Mutations at the interface between an antibody Fv and a Burkholderiaceae adhesin

The starting design is an antibody Fv set against the strands of a Burkholderiaceae adhesin, possibly a single domain of it. All structures and binding effects described here are computed, not measured.

Target: MKSLLTIALFLLPMVARAEVTSETFCFSSGSEHPINFEMRTYYDSTIKFSSAFVKYQNAKRPIPLVLDNSTSETPSEDASDQETTTWIEVFNGQATGEYEMITQGTQVSSMVYTSKKKNKKTGFVLNTSAMAEGDCKW

Starting design: VH: EVQLQQSGPELEKPGASVKISCKASGYTFTKYTMNWVKQSNGKSLEWIGNIRAGSGDTSYNQKFKGRATLTVDKSSSTAYMQLKSLTSEDSAVYYCARSTLTVDFFEYWGQGTTLTVSS VL: DIQMTQSPASLSASVGETVTITCRASKNIEILLAWYQQKQGKSPQLLVYNANTLREGVPSRFSGSGSGTQFSLKINSLQPEDFGSYYCQHYSEDPVTFGGGTKLEIK

The two are predicted to dock like this:
């Protein structure tokens, strides 16, 4: 005779672990004397918050970025998602420009900085040879 | 599927105004920029300006500033271009074209709207 | 304004040939250049952006190259559907401007 034990299993509330994922990108402009910067992005899945910074090769400090816009499209059923993310550059308390990154799956297909002061754009390409163990080595 | 559907052909008199619509579907309208491009004689392409659909911020080619007015209606996902003080030189095909917020290459185009300004 | 000089203005070629279209900018635009195809009676269609990045779904027989002021669009092994007009366009600063176009015709 099997007694049906009513297990009041304490469904321990899954303590939502703050899980922050990060990505590092090494970008270079296409000039003879390239402009080089590291971009790091962070995503906290618990509070659904994104943050980022850029660190230029010769700068003392990183520059914080504020997420402005993020979109995702699936160009076709068999294609990877295309994500377009725009970040506002904040320097000395002012919005100084915008970074736009386009990714297709795991590939970066575009990185363009638009200077607010000059309304002039600078294109960057991923520099995979600079990536070393999660850092950019220029 | 991203689609940009433009209003039909227009015939106007010199000195009149015209308003061309571009209805967007298949994407989040307020997360992109809508551009307007004039094509003269089936060949020459000129950028008129753009509008960020979310903020309503506009930029104009100086050649069209003061004559062209770009607006959006977010509730209908529709962009508009108004062109006033028409001359025969305004006879052309006008396209709407979507870009990202900050970078102006045009991934999607409307079918075009033919404007004829009679003499 | 940045002037985009495109050449040739017209070009005749046969299916299977390789053609190259060039575009020169009056100012350094780095890599901020797009290429469009326009078939007769249709809207332009994006082929290439950032000088050499193919838009998703564009055949690999298309390739873009160049930086600074000199750019090229190369089409290997022309197909019947490749005939039409081609335009370059910069987006380095406002206003964005287009080349004068190249009409690619079947020989």
């Amino acid at each position: 005779m099997k007694s049906l034990l009513t297990i009041a299993l304490f469904l321990l509330p899954m303590v939502a672990r703050a899980e922050v994922t990060s990505e590092t990108f090494c970008f270079s402009s296409g000039s003879e004397h390239p402009i080089n910067f590291e971009m790091r992005t962070y995503y906290d899945s618990t509070i659904k918050f994104s943050s980022a910074f850029v660190k230029y090769q010769n700068a003392k400090r990183p520059i914080p970025l504020v997420l402005d816009n993020s979109t995702s499209e699936t160009p076709s059923e068999d294609a990877s998602d295309q994500e377009t993310t725009t970040w506002i550059e904040v320097f000395n308390g002012q919005a100084t420009g915008e970074y736009e990154m386009i990714t297709q799956g795991t590939q970066v297909s575009s990185m363009v900085y638009t200077s607010k002061k000059k309304n002039k754009k600078t294109g960057f390409v991923l520099n995979t040879s600079a990536m070393a163990e999660g850092d950019c080595k220029w | 599927e991203v689609q940009l559907q433009q209003s039909g052909p227009e015939l106007e008199k010199p000195g009149a105004s015209v308003k061309i619509s571009c209805k967007a579907s298949g994407y989040t309208f307020t997360k992109y920029t809508m551009n307007w491009v004039k094509q003269s004689n089936g060949k020459s392409l000129e950028w008129i300006g753009n509008i960020r659909a979310g903020s309503g911020d506009t930029s104009y080619n100086q050649k069209f500033k003061g004559r062209a007015t770009l607006t959006v209606d977010k509730s209908s996902s529709t962009a508009y271009m108004q062109l006033k003080s028409l001359t025969s030189e305004d006879s052309a095909v006008y396209y709407c074209a979507r870009s990202t917020l900050t970078v102006d290459f045009f991934e999607y185009w409307g079918q075009g709207t033919t404007l004829t300004v009679s003499s | 304004d940045i002037q985009m000089t495109q050449s040739p203005a017209s070009l005749s070629a046969s299916v299977g040939e390789t053609v190259t279209i060039t575009c020169r900018a009056s100012k350094n635009i780095e890599i901020l250049l797009a290429w469009y195809q326009q078939k007769q009676g249709k809207s332009p269609q994006l082929l290439v952006y950032n000088a050499n990045t193919l838009r998703e779904g564009v055949p690999s027989r298309f390739s873009g190259s160049g930086s600074g002021t000199q750019f090229s669009l190369k089409i290997n092994s022309l197909q019947p559907e490749d005939f039409g007009s081609y335009y370059c366009q910069h987006y380095s600063e406002d206003p964005v401007t287009f080349g004068g176009g190249t009409k690619l015709e079947i020989k």

Residues are numbered sequentially along each chain. Heavy CDR-H3 lies over target N69, E100 and V112, while heavy R52 and R98 form salt bridges with target E98 and E73. The light chain meets target S109, S110 and the stretch from K121 to G123. Each design is compared with the parent sequence, the best found up to that point.

1. The first design is heavy Y32T + light Y49F. Heavy Y32 rests on target T71 and hydrogen-bonds to it and to E73, while light Y49 packs against and hydrogen-bonds to target S109. The way I see it, the pair is a predicted gain for binding, and it becomes the parent sequence. Heavy T32 makes no stable contact, and light F49 keeps only the packing. CDR-H3 gains contacts, including a salt bridge from heavy D104 to target K121, so the loop may seat better.

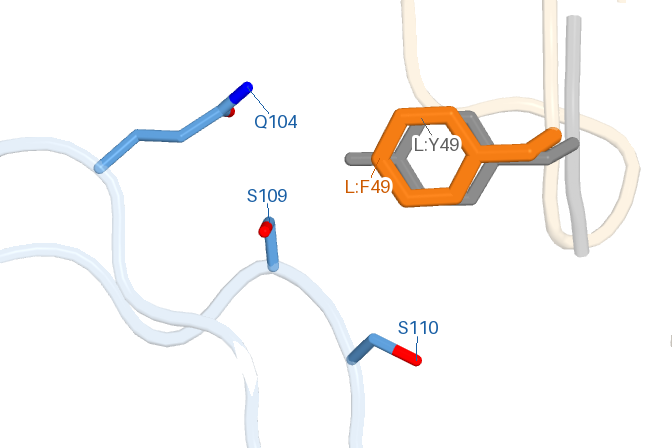
Light Y49F near target Q104, S109 and S110, with the old side chain gray, the new one orange and target residues blue. Dashes in these pictures mark polar contacts in a single prediction; some don't hold up in repeat predictions, and the text doesn't count them.

2. Heavy R52N + light L32T alters the salt-bridge partner of target E98 and a leucine lying against target V112 and K121. The pair likely disfavors complex formation strongly. No reliable pose emerges, and the loss of charge pairing, of hydrophobic bulk, or of both could be responsible.

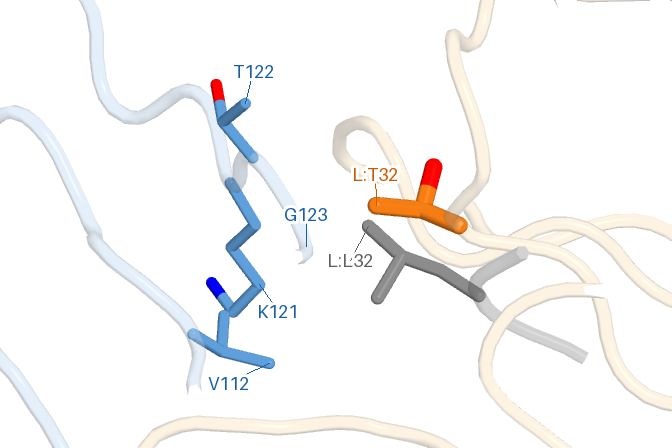
Light L32T beside target V112, K121, T122 and G123.

3. Consider light E30K, at a glutamate that hydrogen-bonds to the backbone of target G123. Relative to the parent sequence, predicted affinity is sharply lowered, and the binder cannot be placed with confidence. Lysine cannot accept a hydrogen bond through its side chain, and its charge may be unwelcome near target K120 and K121.

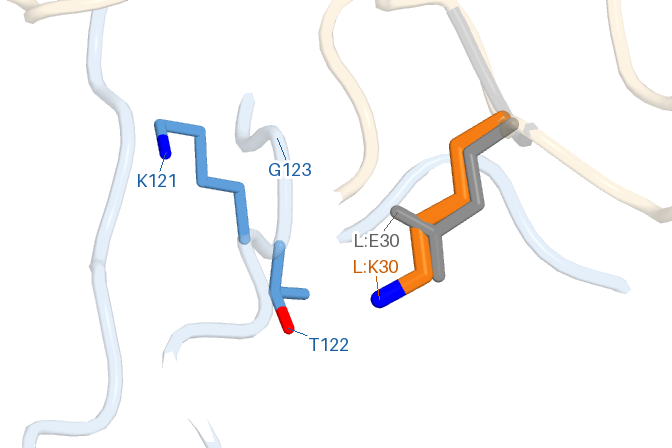
Light E30K, overlaid on the parent's pose, near target K121, T122 and G123.

4. Heavy V103I + light F49Y enlarges a valine that sits on target E100 and V112 and restores the tyrosine beside target S109. Predicted binding afterwards is about the same, so the parent sequence stands. Isoleucine keeps the valine's contacts, and the hydrogen bond to S109 returns. An extra methyl group seems to fit, and the hydroxyl brings no evident benefit in this pairing.

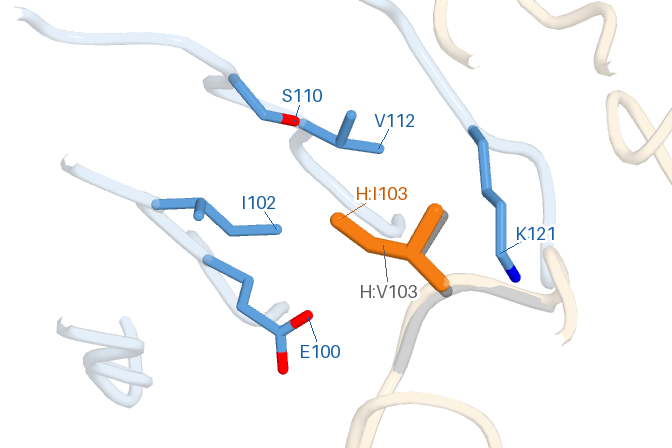
Heavy V103I among target E100, I102 and V112.

5. In heavy L101G + light S92G, the leucine being replaced packs on target N69 and T86 and bonds to E100 through its backbone. The serine hydrogen-bonds to target K120 and pairs backbones with K121. I read this design as a large predicted loss for binding. Both glycines only graze the target, and neighboring CDR-H3 contacts disappear. Lost packing and greater loop flexibility probably explain why even the backbone bonds go.

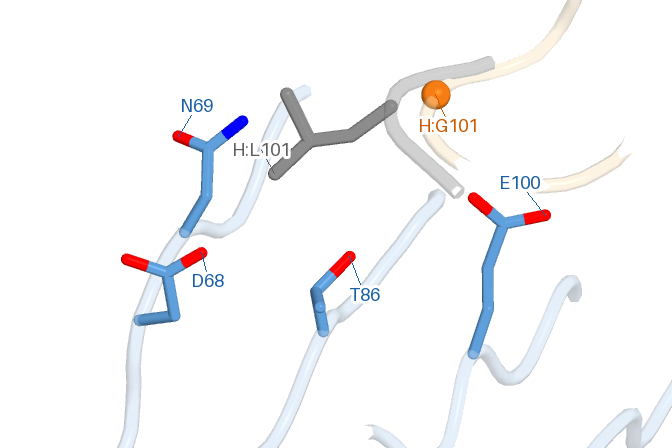
Heavy L101G near target N69, T86 and E100.

6. Light N50D + L54N changes an asparagine hydrogen-bonded to target S110 and a leucine that just brushes target Q104. This combination likely disfavors complex formation by a wide margin. Light D50 keeps the bond and N54 has no lasting contact, while several CDR-H3 contacts are lost. The local changes hardly explain the drop, though added negative charge near an acidic surface may contribute.

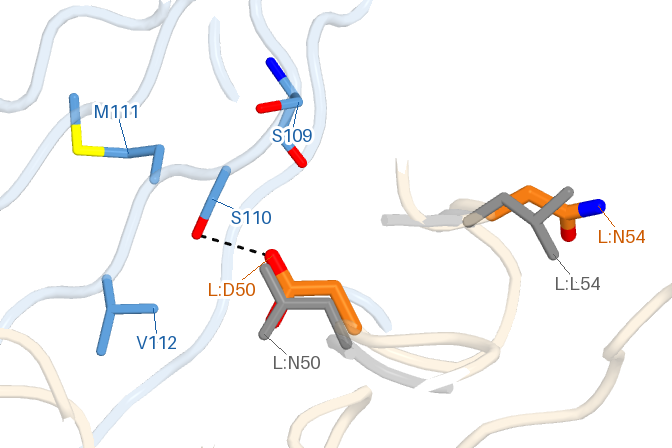
Light N50D + L54N near target S109, S110 and V112.

7. Consider heavy R98Q + E107F, where the arginine pairs with target E73 and the glutamate hydrogen-bonds to target Q82. Modelled affinity falls far below that of the parent sequence, with no dependable pose. Glutamine cannot maintain the salt bridge and phenylalanine may crowd a polar site, but the two effects cannot be separated.

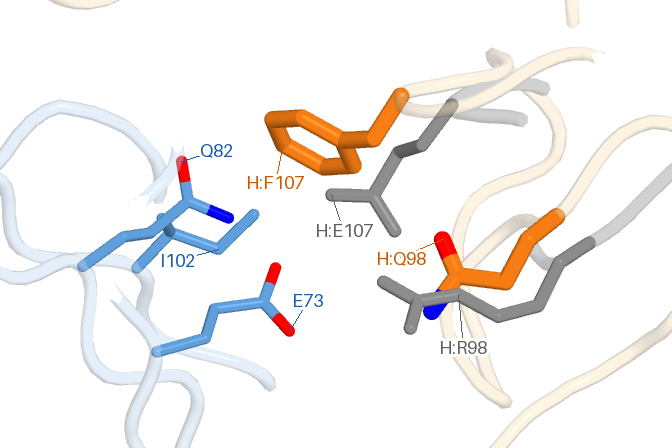
Heavy R98Q + E107F near target E73, Q82 and I102.

8. Heavy F105S replaces a ring that makes only glancing contact with target I102. Binding after this mutation is predicted to be much weaker. The serine has no consistent partner, and heavy K31 and L101 lose contacts along target N69 to T71. The phenylalanine probably supports CDR-H3 from within, a role that its target contacts would not reveal.

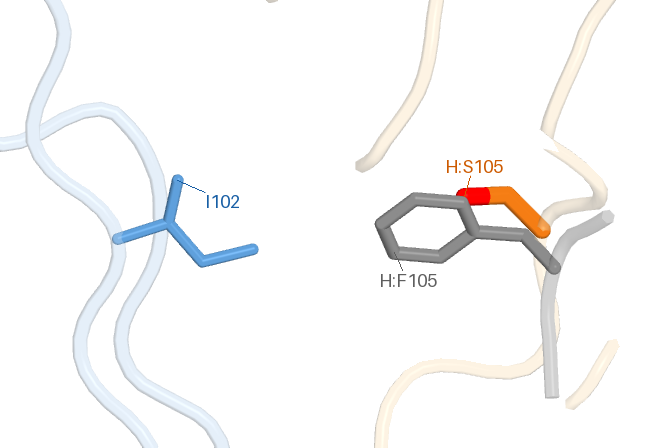
Heavy F105S beside target I102.

9. Heavy E107Q on its own neutralizes the glutamate bonded to target Q82. As I see it, this is a predicted gain for binding, and it is carried forward. The glutamine scarcely reaches Q82, and light S92 loses its bond to target K120. The likely benefit is electrostatic, since the glutamate lay close to the like-charged target E73 in the starting design.

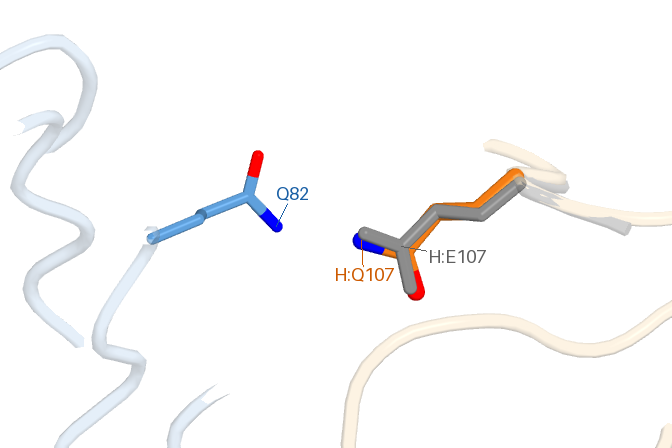
Heavy E107Q beside target Q82.

10. Heavy V103Y + light S92D changes the valine on target E100 and V112 and the serine whose backbone pairs with target K121. Together they likely disfavor complex formation severely, and no convincing pose is found. A site that accepts isoleucine may be too tight for tyrosine, although the aspartate could also disturb the backbone pairing.

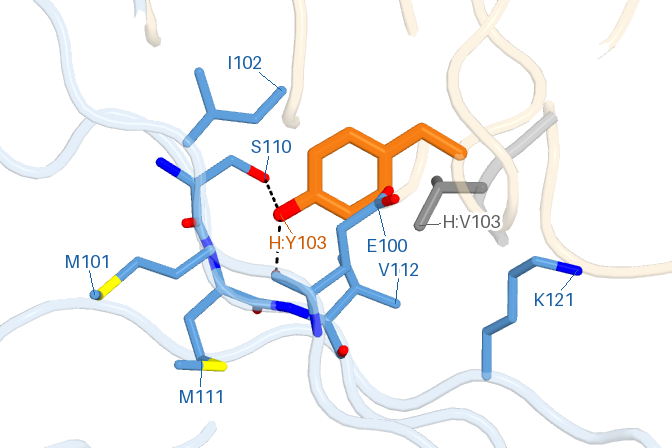
Heavy V103Y among target E100, I102, V112 and K121.

11. Consider heavy T32H + light D94Q. The threonine has no steady hold on the target, and the aspartate hydrogen-bonds to target N119. Predicted affinity is raised, making this the new parent sequence. Histidine packs on target T71, light Q94 bonds to N119 through its backbone, and light F49 slips off target S109. Renewed packing or the removal of another negative charge could account for the gain.

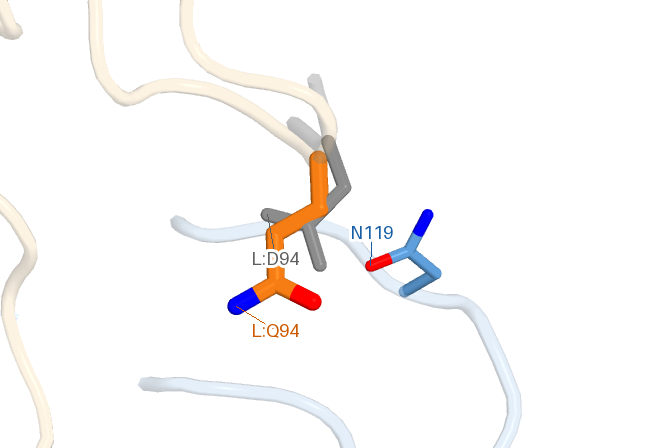
Light D94Q beside target N119.

12. Heavy Y108K + light Q94N replaces a tyrosine that skims target E73 and shortens the glutamine at target N119. Computed binding is essentially the same, and neither mutation is kept. The lysine forms no stable pair with E73, and light F49 regains its packing. Asparagine preserves the backbone bond, which presumably depends little on the length of the amide side chain.

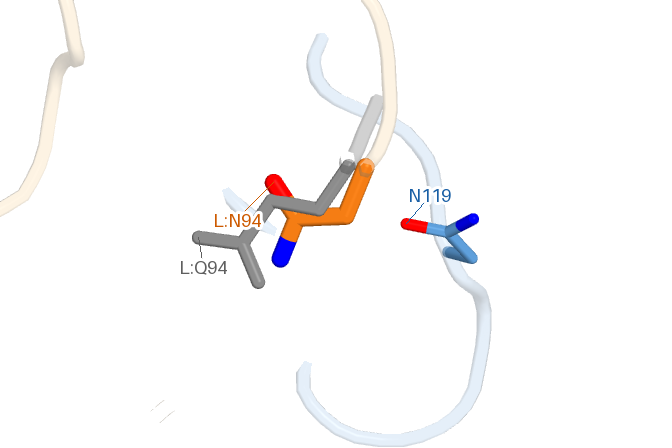
Light Q94N beside target N119.

13. Heavy T102S trims a threonine that packs on target E98, hydrogen-bonds to E100, and uses its backbone to bond with E100 and K121. To my eye it is a predicted non-event for binding, so the threonine stays. Serine keeps both backbone bonds and trades the side-chain bond to E100 for one to E98. A small hydroxyl-bearing residue appears sufficient.

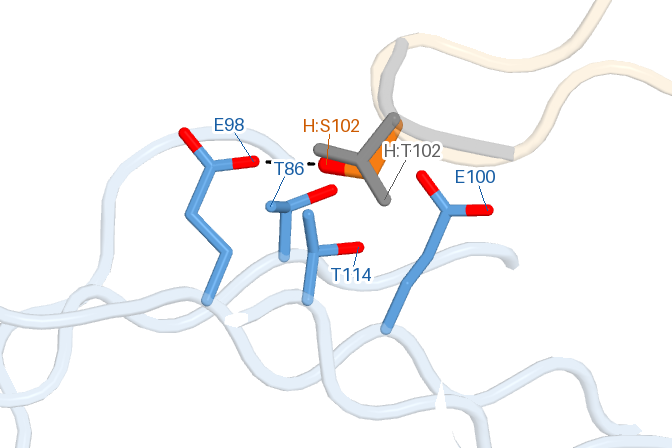
Heavy T102S near target T86, E98, E100 and T114.

14. Light Y91W + Q94L changes a tyrosine in marginal contact with target K121 and the glutamine bonded to target N119. The pair likely disfavors complex formation and is dropped. Tryptophan packs on target V112 and K121, but leucine loses N119. Heavy K31 and H32 give up contacts along target N69 to T71, while the heavy N-terminus gains others, suggesting that the whole Fv tilts.

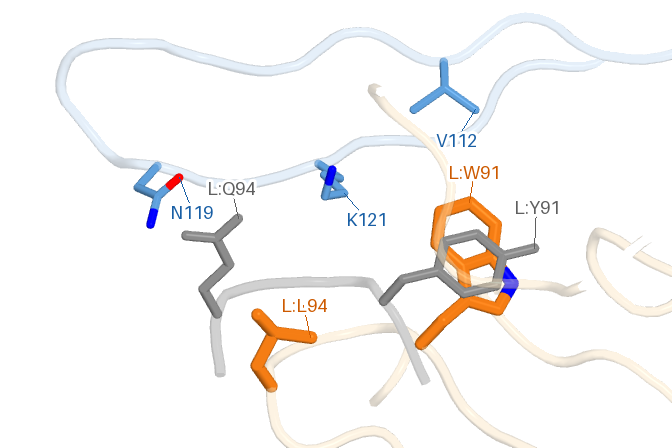
Light Y91W + Q94L near target V112, N119 and K121.

The best design overall is design 11, which differs from the start by heavy Y32H + E107Q and light Y49F + D94Q. Its interface is modelled with confidence, and its predicted binding is far better than that of the starting design.

Final design: VH: EVQLQQSGPELEKPGASVKISCKASGYTFTKHTMNWVKQSNGKSLEWIGNIRAGSGDTSYNQKFKGRATLTVDKSSSTAYMQLKSLTSEDSAVYYCARSTLTVDFFQYWGQGTTLTVSS VL: DIQMTQSPASLSASVGETVTITCRASKNIEILLAWYQQKQGKSPQLLVFNANTLREGVPSRFSGSGSGTQFSLKINSLQPEDFGSYYCQHYSEQPVTFGGGTKLEIK

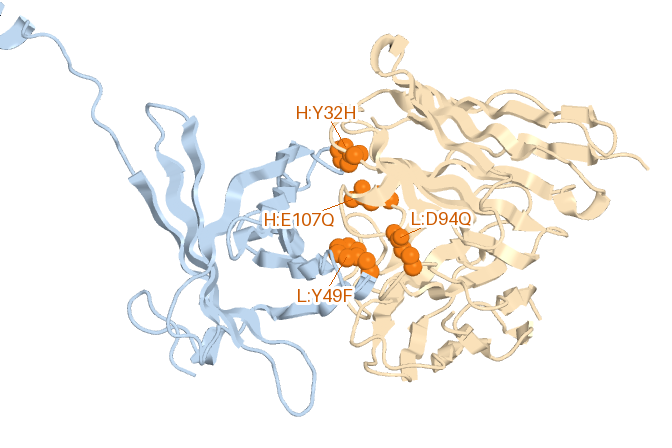
The final complex, with the target pale blue, the binder pale orange and side chains that differ from the start as orange spheres.

The predictions favor a binder that centers CDR-H3 on target E100, with leucine at heavy 101, threonine or serine at 102, valine or isoleucine at 103, and phenylalanine behind them at 105. The best designs keep arginines at heavy 52 and 98 for target E98 and E73, neutral glutamine at heavy 107, and heavy K31 and H32 along target N69 to T71. On the light chain they keep glutamate at 30 for target G123, leucine at 32 for V112, asparagine at 50 for S110, serine at 92 for K121, and an amide at 94 near N119.

The clearest things to avoid are a positive charge at light 30, a small polar residue at heavy 105, and an acid at heavy 107. Glycines at the contacting loop positions, larger rings at heavy 103 or light 91, loss of either arginine, and aspartate at light 50 or 92 also appear unfavorable, although each was tested only alongside another mutation.